User: At the heart of this target site is a leucine, a greasy spot on helices otherwise rich in charge. The target is a DUF4168 domain-containing protein from Algibacter, and the binder is a 63-residue minibinder. What are the sequences?

Model: Nothing here has been tested at the bench; structures and outcomes alike are model predictions.
Target sequence: MKHLLLTICLLLVANIGAQNLTEKQKEREKNKVKIYTPDEYDNLQIAFREGVDAMKLSEDKLEQYDAIVLKYVSKMVRLNDKDQGNSPEEVKIKFSENIDQMNAEVKEMLSPKEYVMHLENIHKIVYSVNTRLEKLVKE
Starting design: QRRFFSPRFQLKIFQKAARSGNPEIQELAQRAMGPEAAKLPPPEDDDVDDEQIIAFLEFYLGL

Predicted starting complex, target first:
Amino acid sequence: MKHLLLTICLLLVANIGAQNLTEKQKEREKNKVKIYTPDEYDNLQIAFREGVDAMKLSEDKLEQYDAIVLKYVSKMVRLNDKDQGNSPEEVKIKFSENIDQMNAEVKEMLSPKEYVMHLENIHKIVYSVNTRLEKLVKE
Amino acid sequence: QRRFFSPRFQLKIFQKAARSGNPEIQELAQRAMGPEAAKLPPPEDDDVDDEQIIAFLEFYLGL
């Protein structure tokens, strides 16, 4: 009897903590507007990585490059979320501004050849994202 | 395969996530790494903030 009550109390405490964390993530998911299927998202990631691998960056340069990319990706992934208050035109402008800033930063640490390859790689991603954002606006 | 970032960089972000005091990051890290998160060495200080870690983990998990 006493052991069962203690076990139930422990389970209740664990559930309270899990519910709080789940609610925050549920809110982010509720506001997210997905523009890719899971398979398309996976393929986009693979294509980007293949383009980066082709740049042949040293391990230290690659880590620095990835840090810059993550910084700007983190500023872009929520632009189209329902709770951000951006019109489609504001999303397009802010996406472009973040890409321009990311390009300026990586230019400082890439060789000219590496930078051209980065631009070719990013242009493919930007084209794909813009195409999907345009489809959402078309009714 | 979710390979948007290099393996060395991913490990660096996982190390930071595993030791984060942010409950949202703790939840995402548990989903991404499971019980192995506690075995990662402590990270070096750097400029990665909580929203960068969250974006990385959501990206990794396909959210």
That leucine is the target's Leu70. In the starting model, the binder reaches it with Phe5 from its N-terminal loop, Phe9 and Ile13 from helix 1, and Gln52 and Phe56 from helix 4. Arginines and acids on the binder pair with charges around it. The starting design is the first lead.

User: Start with the loop. In a hypothetical where the current lead acquires Phe4 to Tyr and Phe5 to Met, which direction would binding move?

Model: Downward, most likely, and by a large predicted margin, so the lead stays. Before the change, Phe4 packs against target Gln45 and Phe48 while its backbone hydrogen-bonds to Arg49, and Phe5 covers Asp66, Val69 and Leu70. The mutant can't be placed on the target with confidence, so there are no new contacts to compare, and the two mutations can't be separated.

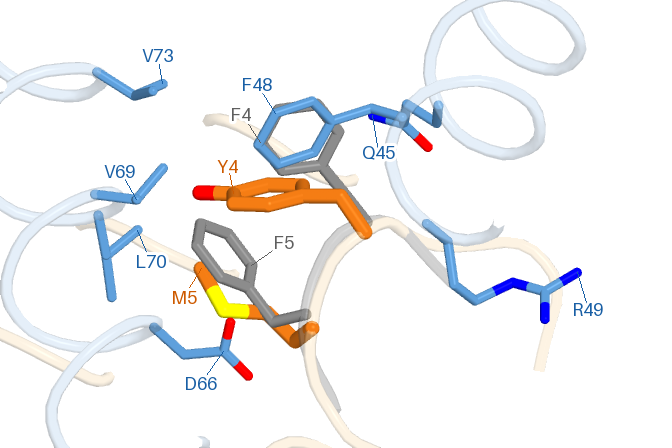
Phe4 to Tyr and Phe5 to Met, with target residues including Gln45, Phe48, Asp66 and Leu70; old side chains are gray, new ones orange and the target's blue. The close-ups each come from a single predicted structure, whose polar contacts are dashed; the description keeps to bonds found in a majority of the models.

User: Would Phe5 to Leu, together with Lys12 to Pro in helix 1, be considered an affinity-maturing change?

Model: No, it is predicted to erode affinity severely, and the lead is unchanged. Leu5 only grazes target Arg49 and Leu70. Pro12 rests on Ala67, where Lys12 had a salt bridge with Glu63. The whole binder shifts, and Ser6 loses its hydrogen bonds to Asp66. One likely factor is that proline carries no charge to pair with Glu63, though the smaller side chain at position 5 may matter as much.

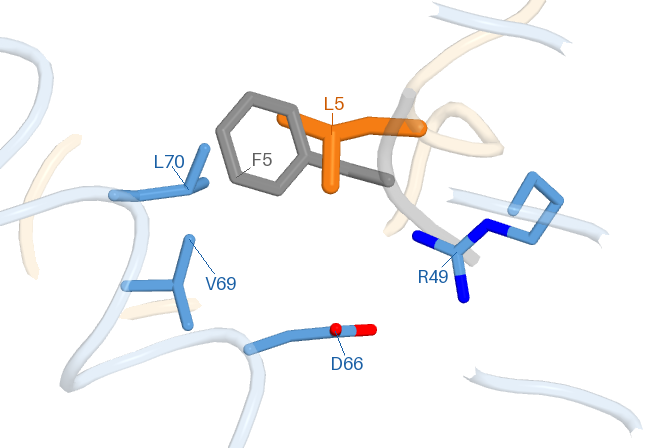
Phe5 to Leu, shown with target residues Arg49, Asp66, Val69 and Leu70.

User: I need a binder at least as good as the current lead. Does the mutant with Arg3 to Lys in the loop and Glu51 to Val, Ile54 to Met and Glu58 to Ala in helix 4 clear that bar?

Model: No, it is predicted to fall short, so it isn't carried forward. Lys3 gives up Arg3's packing and backbone hydrogen bond at target Arg49 for a salt bridge with Asp42 and packing on Ile46. In helix 4, Val51 loses Glu51's salt bridge with target Arg28, Met54 loses Ile54's packing there, and Ala58 still only grazes it. Removing negative charge near Arg28 probably contributes, but four mutations came together.

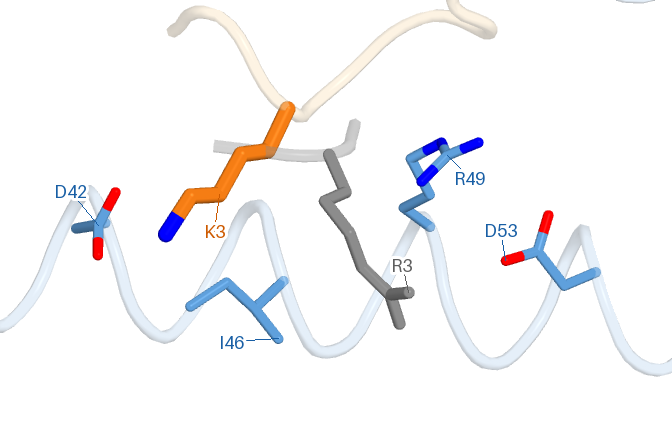
Arg3 to Lys, shown with target residues Asp42, Ile46, Arg49 and Asp53.

User: Is the mutant with Phe5 to Tyr and helix 4's Gln52 to His an improvement over the current lead for binding the target?

Model: No, the models call it a large step backward, and the lead holds. Tyr5 still packs on target Asp66 and Leu70 but no longer on Val69. His52 keeps Leu70 and Lys71 but loses Ser74. Tyrosine is aromatic like phenylalanine but more polar, which may suit this partly greasy spot less well. The histidine could also be responsible.

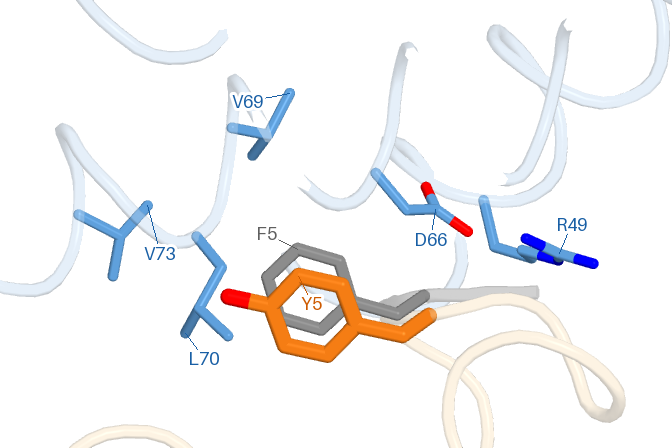
Phe5 to Tyr, shown with target residues Arg49, Asp66, Val69, Leu70 and Val73.

User: If it isn't too much trouble, could you let me know whether Arg8 to Lys in helix 1, Leu28 to Val in helix 2 and Glu58 to Gln in helix 4 are likely to hurt the interaction with the target?

Model: Yes, they likely hurt it badly, by prediction, and the lead remains as it was. Arg8 forms salt bridges with target Asp60 and Glu63 and packs on Glu59; Lys8 engages Glu59 alone. Val28 drops Leu28's packing on Gln25 and only brushes Leu21, while Gln58 makes no steady contact. The pose also moves. Lysine keeps the positive charge, so charge alone doesn't seem to be enough at position 8, if that mutation is to blame.

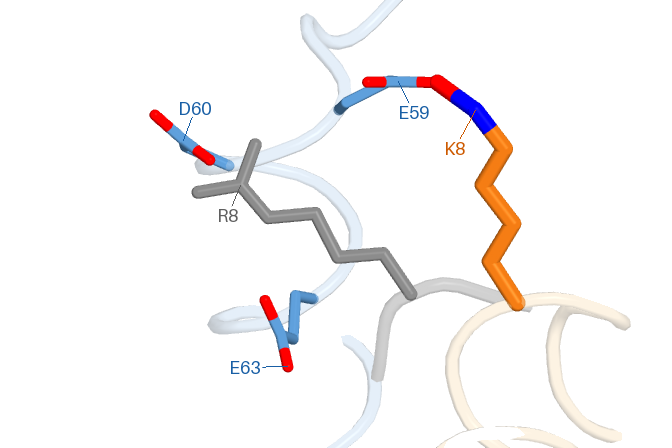
Arg8 to Lys, shown with target residues Glu59, Asp60 and Glu63.

User: What's the effect of Ala55 to Val and Phe59 to Met, both in helix 4, on binding to the target?

Model: Positive, by prediction; this mutant becomes the current lead. Val55 keeps Ala55's packing on target Ser74 and adds Val77. Met59 leaves Tyr41 and Gln45, including a backbone hydrogen bond to Gln45, and packs on Val73 instead. Nearby, the salt bridge to target Arg28 passes from the binder's Glu24 to its Glu58. More nonpolar contact with the two target valines may help, but the pair doesn't show which mutation matters.

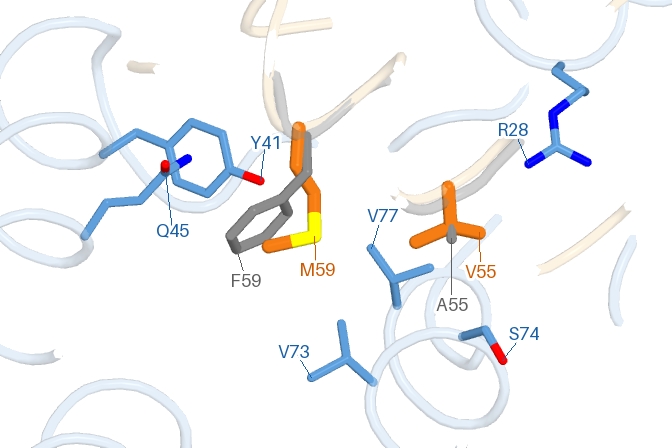
Ala55 to Val and Phe59 to Met, with target residues including Arg28, Tyr41, Val73 and Val77.

User: Back to the loop. In a hypothetical where the current lead acquires Phe4 to Leu and Gly21 to Lys, which direction would binding move?

Model: Probably nowhere; the prediction stays flat, and the lead is kept. Leu4 still packs on target Phe48 but lets go of Gln45. Position 21, in the loop between helices 1 and 2, has no steady target contact as either glycine or lysine. Leucine is also nonpolar, which may be why it stands in for phenylalanine here.

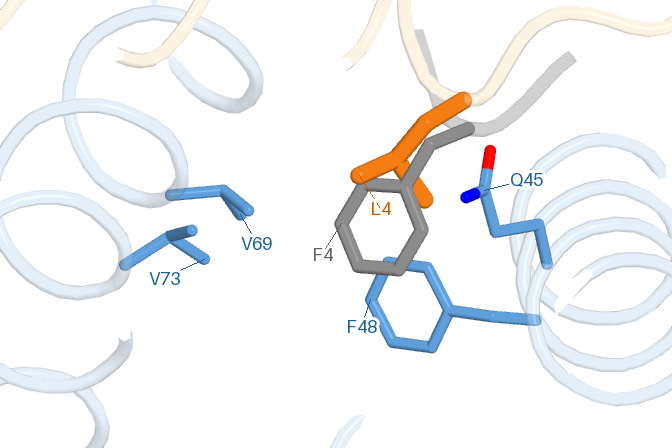
Phe4 to Leu, shown with target residues Gln45, Phe48, Val69 and Val73.

User: Would Phe5 to His with Leu28 to Ser be considered an affinity-maturing change?

Model: No, affinity is predicted to erode greatly, so the lead stands. Phe5 had covered target Asp66, Val69 and Leu70, and Leu28 had packed on Gln25. With His5 and Ser28, the model finds no trustworthy placement. Both replacements are more polar than what they replace, a plausible handicap, but neither is tested alone.

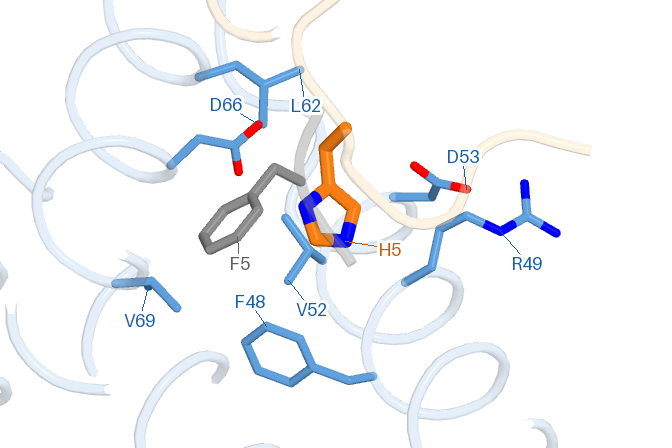
Phe5 to His, with target residues including Phe48, Leu62, Asp66 and Val69.

User: I need a binder at least as good as the current lead. Does the mutant with Gln1 to Asp, Glu27 to Phe, Leu28 to Ile and Gln52 to His clear that bar?

Model: No, it is expected to fall short, and the lead doesn't change. Asp1, in the loop, loses a faint touch on target Gln45. In helix 2, Phe27 no longer packs on Leu21, and Ile28 leaves Gln25 to graze Gly17. His52 keeps Gln52's packing on Leu70 and Lys71. The thinner contact along helix 2 may be part of the cost.

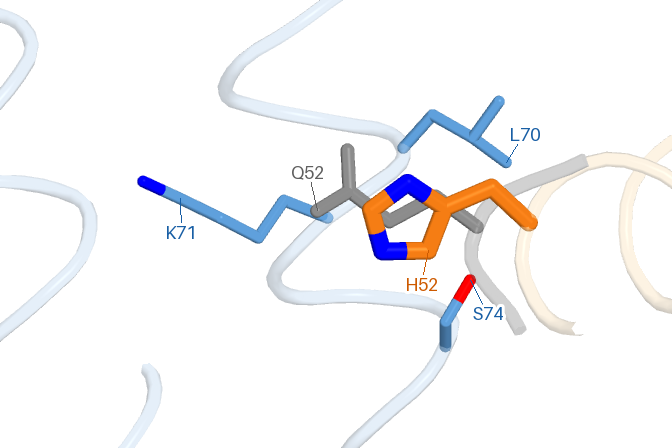
Gln52 to His, shown with target residues Leu70, Lys71 and Ser74.

User: Is the mutant with Arg8 to Glu, Ile13 to Phe and Leu28 to Gln an improvement over the current lead for binding the target?

Model: No, it's a large predicted step backward, and it is set aside. Glu8 loses Arg8's salt bridges and only grazes target Glu59. Phe13, also in helix 1, packs more firmly on Leu70 than Ile13 did, and Gln28 hydrogen-bonds to Gln25 and to the backbone of Asn20. Those gains don't rescue the mutant. A likely reason is repulsion, since Glu8 faces the acids Glu59, Asp60 and Glu63.

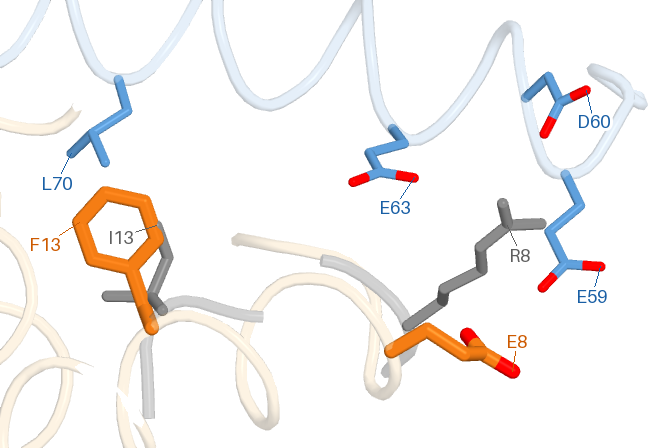
Arg8 to Glu and Ile13 to Phe, shown with target residues Glu59, Asp60, Glu63 and Leu70.

User: If it isn't too much trouble, could you let me know whether Phe4 to Leu with Val55 back to Ala is likely to hurt the interaction with the target?

Model: No, the interaction probably stays the same, and so does the lead. Leu4 again keeps target Phe48 and loses Gln45. Ala55 keeps Ser74 but gives up Val77. The salt bridge to Arg28 returns from the binder's Glu58 to its Glu24, which may help offset the loss. So the extra reach of Val55 isn't clearly worth much on its own.

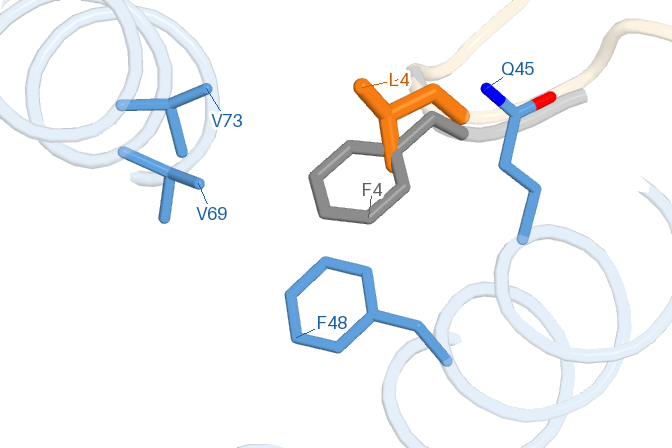
Phe4 to Leu, shown with target residues Gln45, Phe48, Val69 and Val73.

User: What's the effect of Phe4 to Leu, Arg19 to Phe, Gly21 to Lys and Ala29 to Ile on binding to the target?

Model: Positive, as modelled, and all four mutations enter the new lead. Leu4 now packs on both target Gln45 and Phe48, with its backbone hydrogen-bonded to Arg49. Positions 19 in helix 1, 21 in the loop and 29 in helix 2 have no steady target contact before or after. Because Leu4 and Lys21 together looked flat earlier, Phe19 or Ile29 may contribute, but the contacts don't show how.

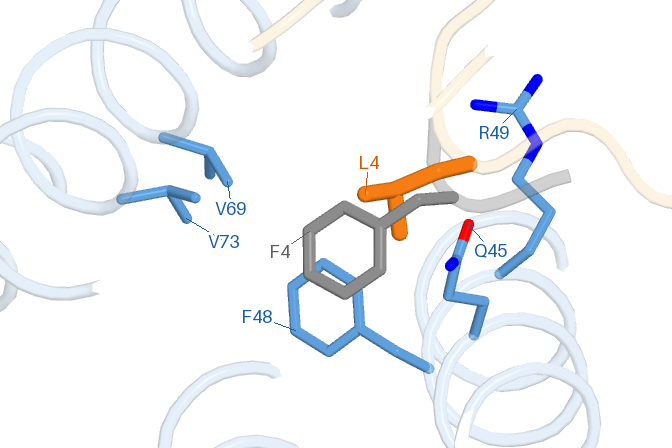
Phe4 to Leu, shown with target residues Gln45, Phe48, Arg49, Val69 and Val73.

User: In a hypothetical where the current lead acquires Leu4 to Tyr, Phe9 to Trp and Phe56 to Ile, which direction would binding move?

Model: Downward, most likely, with a large predicted loss; the lead is retained. Tyr4 still packs on target Gln45 and Phe48 but loses the backbone hydrogen bond to Arg49. Trp9, in helix 1, holds Asp66, Ala67 and Leu70 and adds Glu63. Ile56, in helix 4, still packs on Leu70. With so much contact preserved, the size of the drop isn't explained.

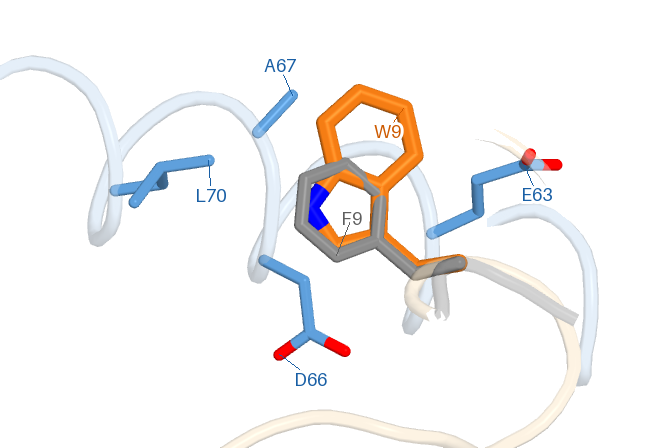
Phe9 to Trp, shown with target residues Glu63, Asp66, Ala67 and Leu70.

User: Would Leu4 to Glu, Glu24 to Tyr and Phe56 to Arg be considered an affinity-maturing change?

Model: No, it is predicted to erode affinity, and the lead is untouched. Glu4 keeps only the backbone hydrogen bond to target Arg49, losing the packing on Gln45 and Phe48. Tyr24, in helix 2, gives up a backbone hydrogen bond to Gln25 but packs on Leu21, Lys24 and Arg28. Arg56 still packs on Leu70. A charged side chain is probably a poor partner for Phe48, though the other two mutations may share the blame.

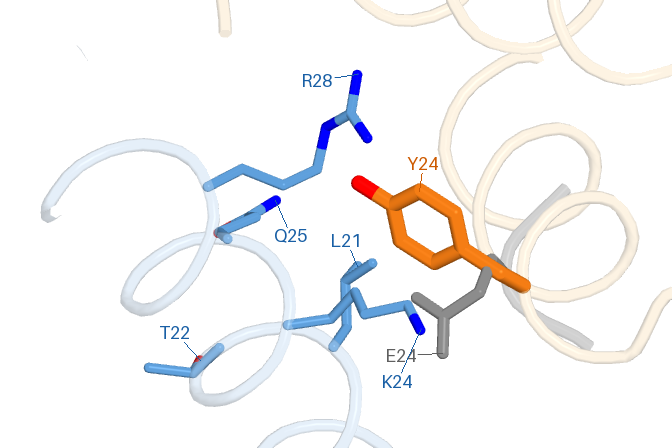
Glu24 to Tyr, shown with target residues Leu21, Thr22, Lys24, Gln25 and Arg28.

User: I need a binder at least as good as the current lead. Does the mutant with Gln52 to His and Val55 to His clear that bar?

Model: No, it falls far short in the predictions, so the lead stays put. His52 still packs on target Leu70 and Lys71, and His55 on Ser74 and Val77. Elsewhere, Ile13 loses Leu70 and Glu27 loses Thr22. Histidine is more polar than valine, which may suit Val77 less, but the contacts don't account for so large a drop.

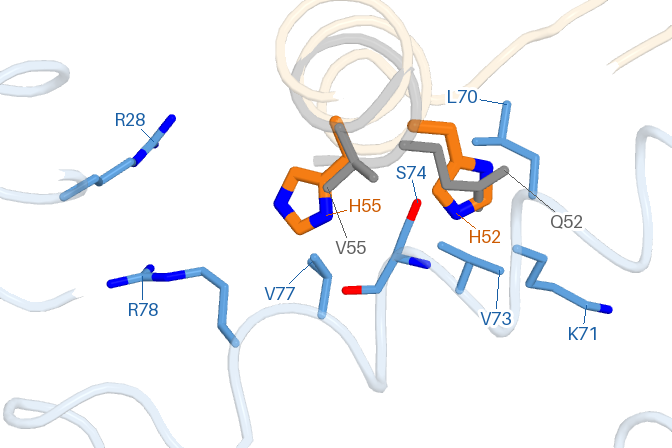
Gln52 to His and Val55 to His, with target residues including Leu70, Lys71, Ser74 and Val77.

User: Is the mutant with Ile13 to Leu, Asp45 to Glu and Asp49 to Thr an improvement over the current lead for binding the target?

Model: Yes, a predicted improvement, and it takes over as the lead. Leu13 packs on target Leu70 just as Ile13 did. Positions 45 and 49, in the loop before helix 4, have no steady target contact either way. Phe9 gains packing on Glu63, while Leu4 loses Phe48 and Phe56 loses Leu70. This mixed picture doesn't explain the gain.

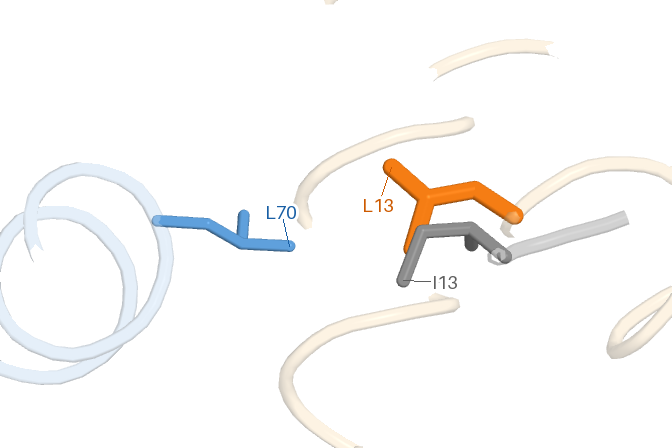
Ile13 to Leu, shown with target residue Leu70.

User: If it isn't too much trouble, could you let me know whether Arg8 to Ala, Pro23 to Leu and Gln52 to Glu are likely to hurt the interaction with the target?

Model: Yes, they likely hurt it, according to the model, and the lead is kept. Ala8 loses everything Arg8 had: packing on target Glu59 and salt bridges with Glu59, Asp60 and Glu63. Leu23, at the start of helix 2, gains packing on Leu21, and Glu52 keeps Leu70 and Lys71. The missing positive charge at position 8 is the likeliest reason, though not an isolated one.

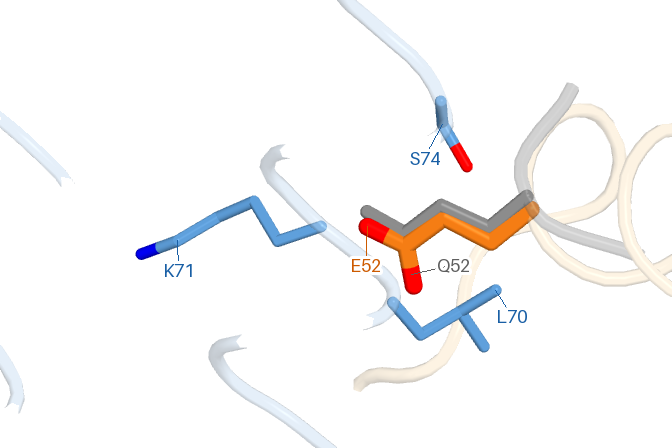
Gln52 to Glu, shown with target residues Leu70, Lys71 and Ser74.

User: What's the effect of Phe9 to Lys, Glu27 to Gln, Phe56 to Val and Met59 to Leu on binding to the target?

Model: Negative, and strongly so by prediction; the lead is not replaced. Lys9 forms a salt bridge with target Glu63 and touches Asp66, but abandons Ala67 and Leu70. Gln27 swaps packing on Thr22 for a hydrogen bond to Gln25. Val56 grazes Leu70 as Phe56 did, and Leu59 moves from Val73 to Tyr41. Losing nonpolar cover over Leu70 probably costs more than the new salt bridge returns.

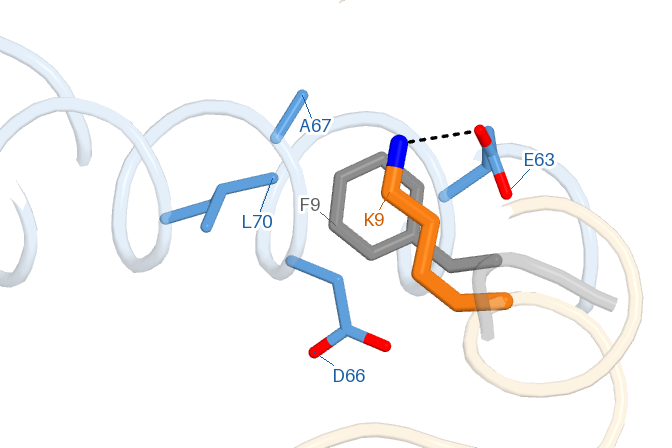
Phe9 to Lys, shown with target residues Glu63, Asp66, Ala67 and Leu70.

User: Which design is best overall, and what does this target want from a binder?

Model: The best is the lead that brought in Leu13, Glu45 and Thr49, predicted to be far better than the starting design.
Final design: QRRLFSPRFQLKLFQKAAFSKNPEIQELIQRAMGPEAAKLPPPEEDDVTDEQIIVFLEMYLGL

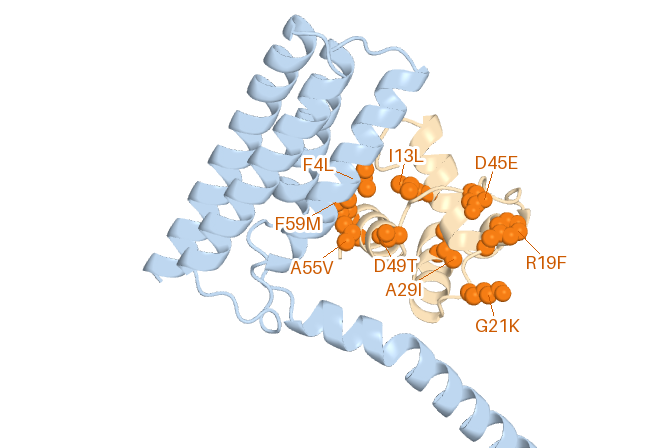
The whole final complex, with the target pale blue, the binder pale orange and the side chains that differ from the start as orange spheres.

The predictions favor an aromatic anchor at the center. Phe5 covers target Asp66, Val69 and Leu70, and every mutant replacing it, with Met, Leu, Tyr or His, fares far worse, though always alongside another mutation. Phe9 deserves similar caution: the mutants carrying Trp or Lys there both lose heavily. Position 13 accepts Ile or Leu against Leu70, and position 4 accepts Phe or Leu, while mutants with Tyr or Glu at 4 do worse.

Beside that center, the target's Glu59, Asp60 and Glu63 call for positive charge. Arg8 is the favored choice, as mutants with Lys, Glu or Ala all lose ground, and Lys12 adds a salt bridge with Glu63. At the other end, target Arg28 favors acids such as Glu51 and Glu58. Leu28 and Gln52 are also best left alone, since no mutant changing either one improves.

On helix 4, small nonpolar side chains suit position 55, where Val and Ala look alike and the His mutant fails, and Met59 is favored against Val73. Away from the interface, positions 19, 21, 29, 45 and 49 can change without loss, and some may help by a route the contacts don't reveal. What to avoid, then, is polar or charged replacements at the greasy center, and lost or reversed charge opposite the target's acids.